Q: The target is an ArsR family transcriptional regulator from Methanomicrobia.

Target sequence: MNSSLNDINYEKLEKLPPSAKLVFKTLEANGQMTQKDIIRETILPSRTVRYALNRLKEEKILLERFYFLDSRQSLYEIKRPMSNALAV

Starting nanobody, numbered sequentially along the chain: EVQLVESGGGLVQPGGSLRLSCAASGFEFEFYWMSWVRQAPGKGLEWVATIRPHGDYPDYVDSVKGRFTISRDNAKKSLYLQMNSLRAEDTAVYYCARISYSPYEAAYRGQGTLVTVSS

Co-folded model of the target and the binder:
Amino acid sequence: MNSSLNDINYEKLEKLPPSAKLVFKTLEANGQMTQKDIIRETILPSRTVRYALNRLKEEKILLERFYFLDSRQSLYEIKRPMSNALAV
Amino acid sequence: EVQLVESGGGLVQPGGSLRLSCAASGFEFEFYWMSWVRQAPGKGLEWVATIRPHGDYPDYVDSVKGRFTISRDNAKKSLYLQMNSLRAEDTAVYYCARISYSPYEAAYRGQGTLVTVSS
Repeated sequence: MNSSLNDINYEKLEKLPPSAKLVFKTLEANGQMTQKDIIRETILPSRTVRYALNRLKEEKILLERFYFLDSRQSLYEIKRPMSNALAV
Repeated sequence: EVQLVESGGGLVQPGGSLRLSCAASGFEFEFYWMSWVRQAPGKGLEWVATIRPHGDYPDYVDSVKGRFTISRDNAKKSLYLQMNSLRAEDTAVYYCARISYSPYEAAYRGQGTLVTVSS
């Protein structure tokens, strides 16, 4: 795990609400998840999860990708170190 | 380097069974959705099945539901497809794929393993 990028993410998390911190930790531990997966795992209300995801996206902490079987859903994951993400 | 290596294909009679394996390396396998896709002779790629990082809520194309089972072992960084009640139309090269945007993207797919179902 790239500790430099994680340190930057944790600095940004410090000022975010507890729900965003919980969603971040859930993605960090579980890998790629849909919004429904996150709701199930965190037991947060759906509106709370949507708010948390939006706050994390605003801070550029996570990546959002369309789920190919249902383009109305996204897969979320923690934004990984730039060298790993750009190695492709 | 991301590597996916499929194995377990072969020749089998209709109604038979095969178990496919995929060995993954070069990435944190346990954090990714994984899929099986297949390509029949002279046709395009068809999605077969997908499984989440923790192995829950697998999903299948209708034509294989009840016959095929996708599973994974994150400790061994391995993906599996148990294929039962095989039919001639299941004949294809089967590929293990890491989900990024689409399982049809060649950059995250192995070399494939051939399954031939014939009487």

A: The structures and changes in binding described here are all predictions, not measurements.

Q: What's the predicted effect of the nanobody substitution His54Arg on binding?

A: Positive, so it carries forward. In CDR2, arginine keeps histidine's hydrogen bond and packing with target Asn30 and adds a salt bridge to target Glu41, which probably suits its length and charge. CDR3 also gains backbone hydrogen bonds, from Ile99 to target Gln32 and Ser100 to target Arg65.

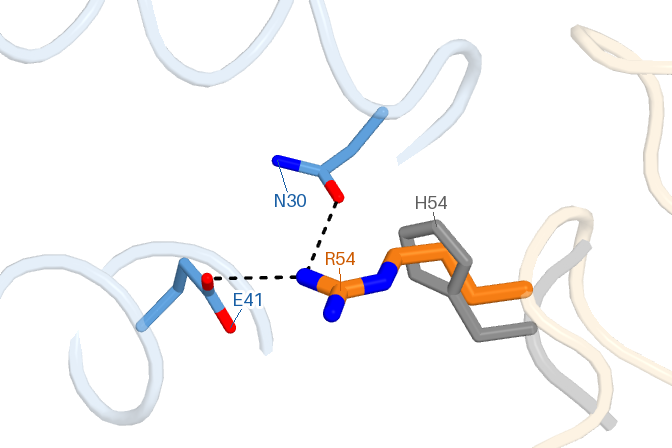
His54Arg, with the old side chain gray, the new one orange, and target Asn30 and Glu41 blue. In every panel, a dashed line is a polar contact in that particular model; the discussion ignores those that don't recur across predictions.

Q: With Arg52Ser, Ile99Phe and Ser100Tyr added, is binding tightened or loosened?

A: Greatly loosened, by prediction. No reliable pose emerges. Arg52 in CDR2 had a salt bridge to target Asp37 that serine cannot make, though the bulkier CDR3 residues may also hurt.

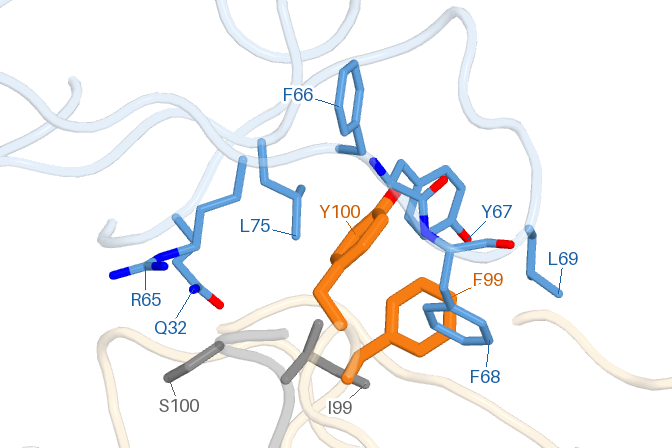
Ser100Tyr and Ile99Phe, overlaid on the earlier pose, near target Gln32, Arg65 and Phe68.

Q: Good or bad for binding: Phe31Thr, Trp33Val and Arg54His?

A: Very bad, as modelled, with no dependable placement. In CDR1, Phe31 lay against target Gly31 and Arg80, and Trp33 against target Gln32, Thr34, Tyr67 and Leu75. Removing both rings while undoing Arg54 plausibly takes away too much support.

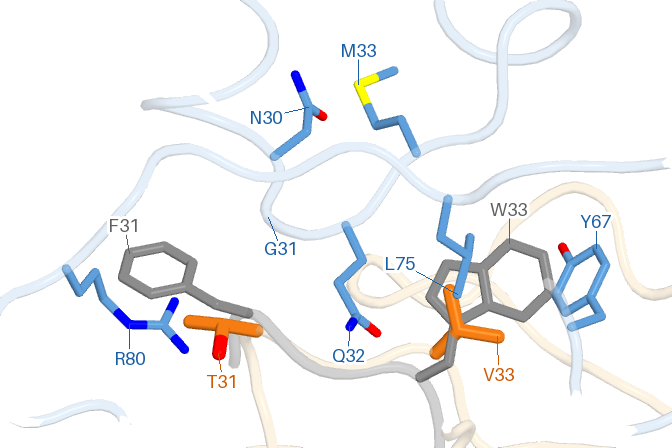
Trp33Val and Phe31Thr beside target Gly31, Gln32, Tyr67, Leu75 and Arg80.

Q: What effect is Tyr101Thr expected to have?

A: Negative. This CDR3 tyrosine only grazed target Arg65, while threonine rests against target Phe66. However, the backbone hydrogen bonds of binder Ile99 and Ser100 disappear, which may outweigh the new contact.

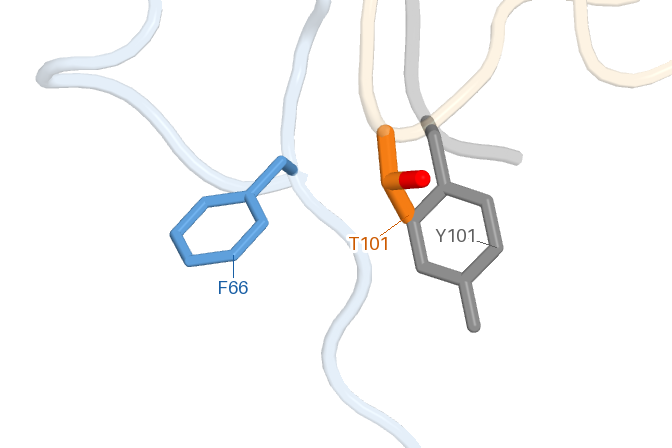
Tyr101Thr near target Phe66, with the old binder overlaid on the new pose.

Q: Do Phe31Ser, Thr50Asp and Tyr57Arg tighten or loosen binding?

A: They loosen predicted binding sharply, leaving the pose uncertain. Serine removes the ring beside target Gly31, aspartate puts a charge near hydrophobic target Phe68, and arginine replaces a tyrosine lying against target Arg40. The blame cannot be assigned to any one.

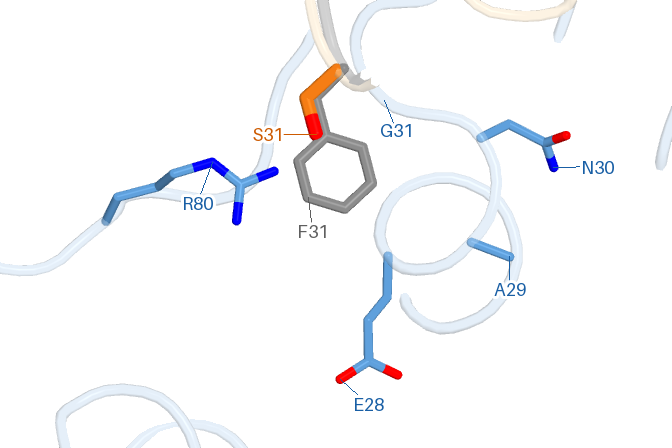
Phe31Ser, overlaid on the earlier pose, near target Gly31 and Arg80.

Q: Are Tyr32Gly, Tyr57His and Asp59Glu good or bad for binding?

A: Bad, the prediction says. Glu59 gains a hydrogen bond to target Tyr67, but Gly32 and His57 hardly reach target Gln32 and Arg40, where the tyrosines sat. Binder Pro103 also leaves target Phe68. The lost packing seems to cost more than the gains repay.

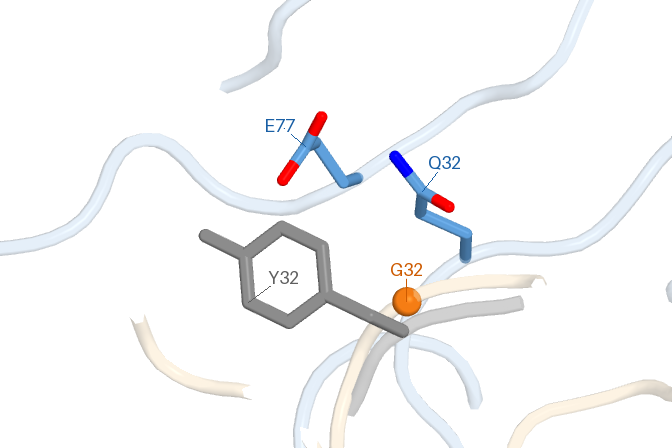
Tyr32Gly beside target Gln32 and Glu77.

Q: What's the effect of Glu30Lys, Trp33Phe and Tyr101Ala?

A: Positive for predicted binding, making this the best design so far. Phe33 loses tryptophan's side-chain hydrogen bond to the target Gln32 backbone but keeps its packing partners. Ala101 nestles among target Gln32, Arg65, Leu75 and Glu77, perhaps because it is small. Lys30, like the glutamate, only brushes target Asn30. No substitution earns the credit alone.

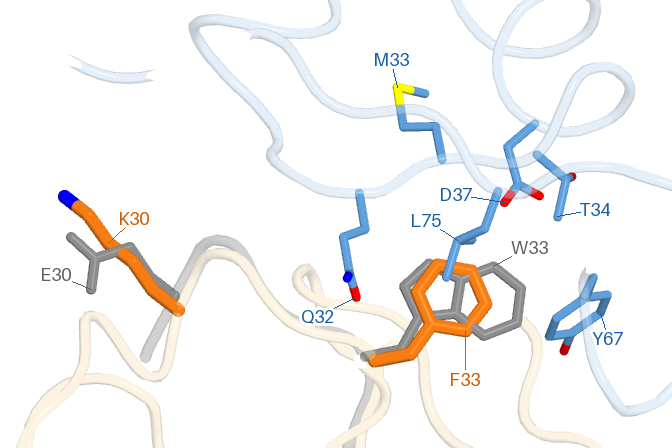
Trp33Phe and Glu30Lys, shown with target Gln32, Thr34, Tyr67 and Leu75.

Q: With Tyr32Trp, Ser35Arg and Ser100Asn on that design, is binding tighter or looser?

A: Much looser, as computed. Trp32 still meets target Gln32 but loses tyrosine's hydrogen bond and packing with target Arg80. Asn100 lacks the backbone bond to target Arg65. Arg35 reaches target Phe68, apparently without compensating.

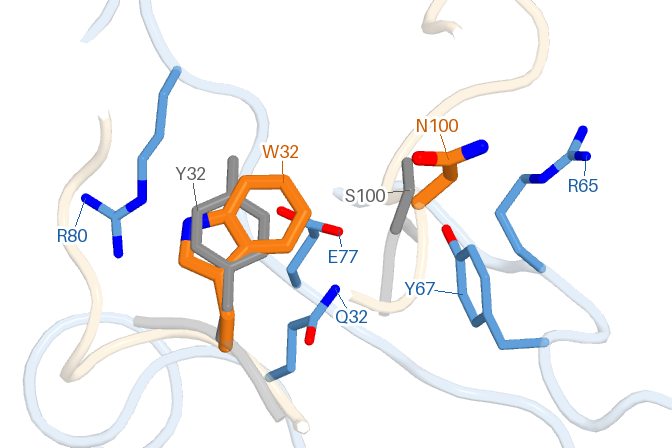
Tyr32Trp and Ser100Asn near target Gln32, Arg65 and Arg80.

Q: Good or bad: Arg52Tyr alone?

A: Very bad for predicted binding, and no trustworthy pose remains. Tyrosine cannot replace the salt bridge to target Asp37. This lone substitution suggests that the charge pair matters greatly, even with positive target Arg40 nearby.

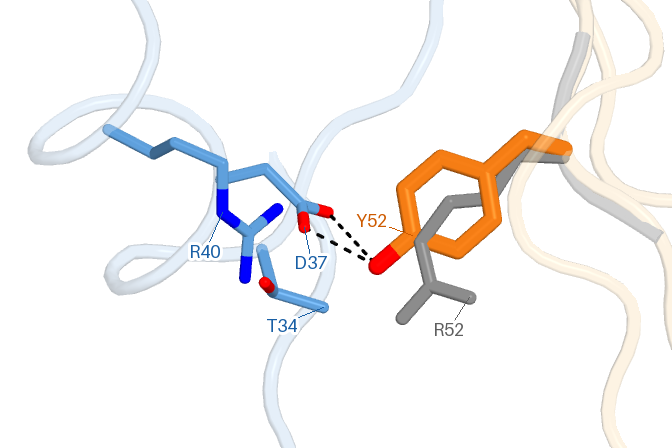
Arg52Tyr beside target Thr34, Asp37 and Arg40.

Q: What's the predicted effect of Phe31Lys, Ile99Pro and Ala101Tyr?

A: Neutral, so none is kept. The pose shifts. Lys31 trades packing with target Arg80 for a hydrogen bond to the target Glu28 backbone. Pro99 loses the backbone bond to target Gln32, and it and Tyr101 settle against target Tyr67 and Phe68, while binder Trp47 leaves that phenylalanine. Gains and losses appear to cancel.

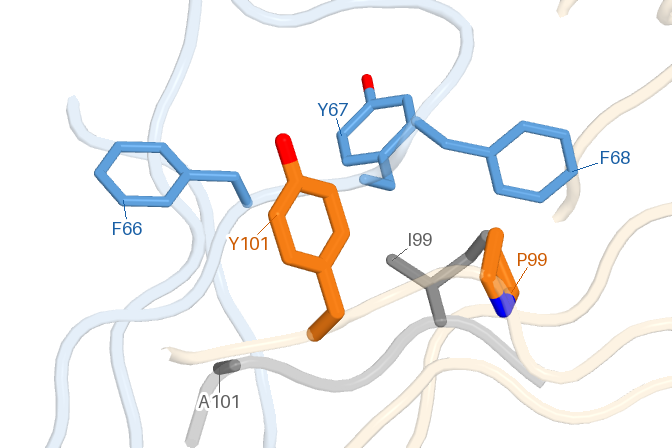
Ala101Tyr and Ile99Pro near target Phe66, Tyr67 and Phe68, with the old binder overlaid on the new pose.

Q: Is binding tightened or loosened by Tyr57Arg, Ser100Gly and Ala101Thr?

A: Tightened, by the look of the prediction, and all three carry forward. Arg57 stays against target Arg40 despite their like charges and joins Arg52 in a salt bridge to target Asp37. Gly100 and Thr101 give up contacts around target Arg65, but Pro103 returns to target Phe68. The extra charge pair is a plausible contributor, though it is not isolated.

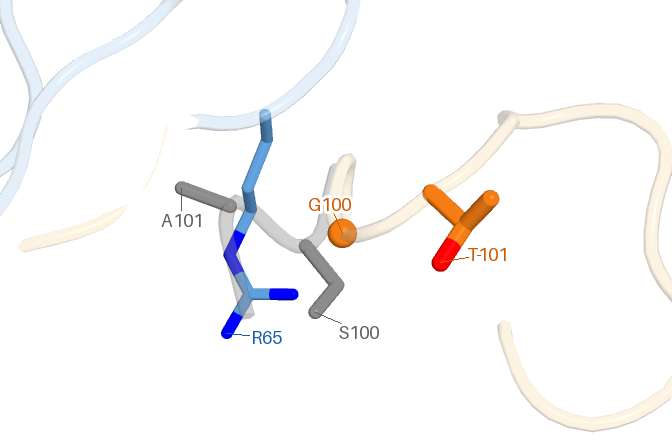
Ala101Thr and Ser100Gly near target Arg65, with the old binder overlaid on the new pose.

Q: Good or bad for binding: Phe31Tyr, Ser102Tyr and Ala107Asp?

A: Bad, as modelled. Tyr31 repeats phenylalanine's contacts, and CDR3 positions 102 and 107 have no lasting contact with the target before or after. The contacts don't explain this result.

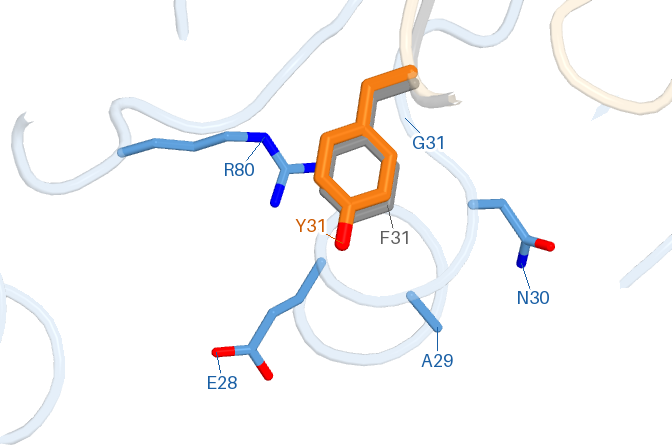
Phe31Tyr beside target Gly31 and Arg80.

Q: What's the effect of Phe31Tyr and Ser102Tyr with Ile99Pro instead?

A: Positive, by prediction, and this becomes the best design so far. Tyr31 again changes no contacts, and Tyr102 skims target Phe68. Pro99 loses the backbone bond to target Gln32 but stays against target Phe68, where binder Phe33 and Thr50 arrive as Trp47 leaves. Proline may shape the loop favorably, but Asp107 is also absent this time, so the credit is uncertain.

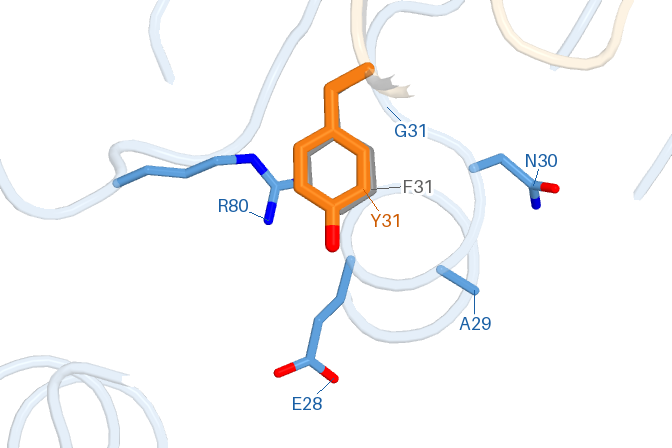
Phe31Tyr with target Glu28 through Gly31 and Arg80.

Q: With Tyr31Arg, Arg52Tyr and Pro103Ile, does binding tighten or loosen?

A: It is predicted to loosen greatly, with no convincing pose. Arg52Tyr was already very damaging alone and may suffice here. Tyr31's packing with target Arg80 and Pro103's with target Phe68 and Leu69 are also at risk.

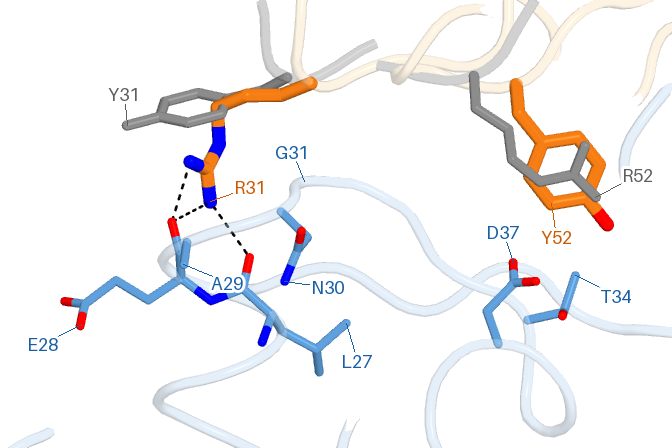
Tyr31Arg and Arg52Tyr near target Gly31, Thr34 and Asp37.

Q: Are Arg52Ser, Thr101Tyr and Ala107Met good or bad?

A: Very bad for computed binding. Ser52 loses touch with target Asp37, and Pro103 leaves target Phe68. Tyr101 gains a hydrogen bond and packing with target Arg65, while Met107 makes no stable contact. The missing salt bridge is again the likeliest cause.

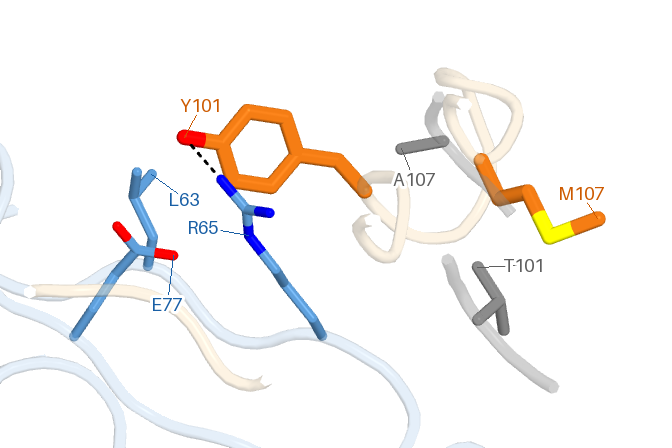
Thr101Tyr and Ala107Met with target Leu63, Arg65 and Glu77, the old binder overlaid on the new pose.

Q: What's the expected effect of Tyr31Gln, Arg54Leu and Asp59Ile?

A: Strongly negative, and the binder cannot be placed reliably. Leucine cannot reproduce Arg54's bonds to target Asn30 and Glu41, and glutamine removes the ring beside target Gly31 and Arg80. Either could matter, as could replacing Asp59 next to target Leu69.

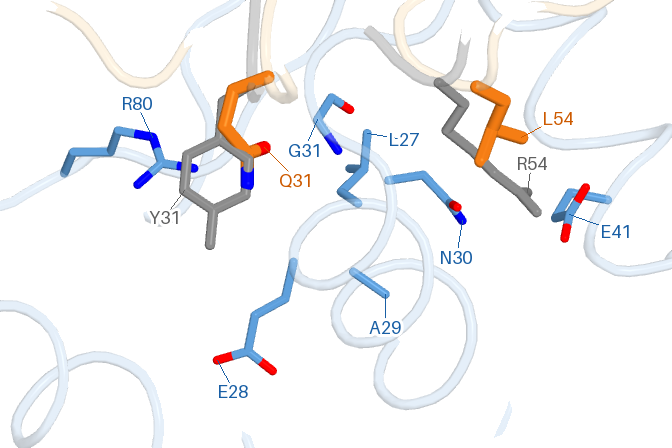
Tyr31Gln and Arg54Leu near target Asn30, Gly31, Glu41 and Arg80.

Q: Which design is best overall?

A: The one carrying Glu30Lys, Phe31Tyr, Trp33Phe, His54Arg, Tyr57Arg, Ile99Pro, Ser100Gly, Tyr101Thr and Ser102Tyr. Its predicted binding is far better than the starting nanobody's, with a confidently modelled interface.

Its sequence: EVQLVESGGGLVQPGGSLRLSCAASGFEFKYYFMSWVRQAPGKGLEWVATIRPRGDRPDYVDSVKGRFTISRDNAKKSLYLQMNSLRAEDTAVYYCARPGTYPYEAAYRGQGTLVTVSS

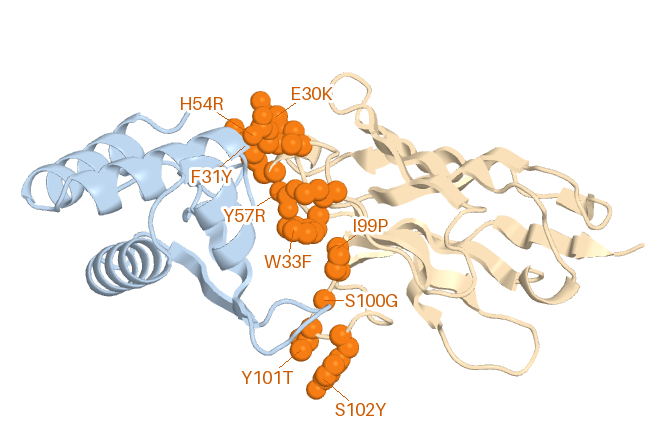
The whole final complex, with the target pale blue, the binder pale orange and side chains that differ from the start as orange spheres.

Q: What does this target want from a binder?

A: The predictions favor CDR2 arginines facing the target's acidic residues: Arg52 and Arg57 at target Asp37, and Arg54 at target Glu41. Single substitutions support positions 52 and 54, while 57 is less certain.

They also favor aromatic rings at binder positions 31 to 33, around target Gly31 and Gln32, with backbone hydrogen bonds to that glutamine. Lysine at 31 is tolerated in one combination. The hydrophobic target pair Phe68 and Leu69 is covered by binder Phe33, Trp47, Thr50, Pro99 and Pro103. Small residues at binder positions 100 and 101 depend on context, since Thr101 hurts alone yet appears in an improved combination.

The predictions argue against replacing Arg52 or Arg54, shrinking the CDR1 rings to small side chains, and accepting a new hydrogen bond at the price of established packing or a salt bridge.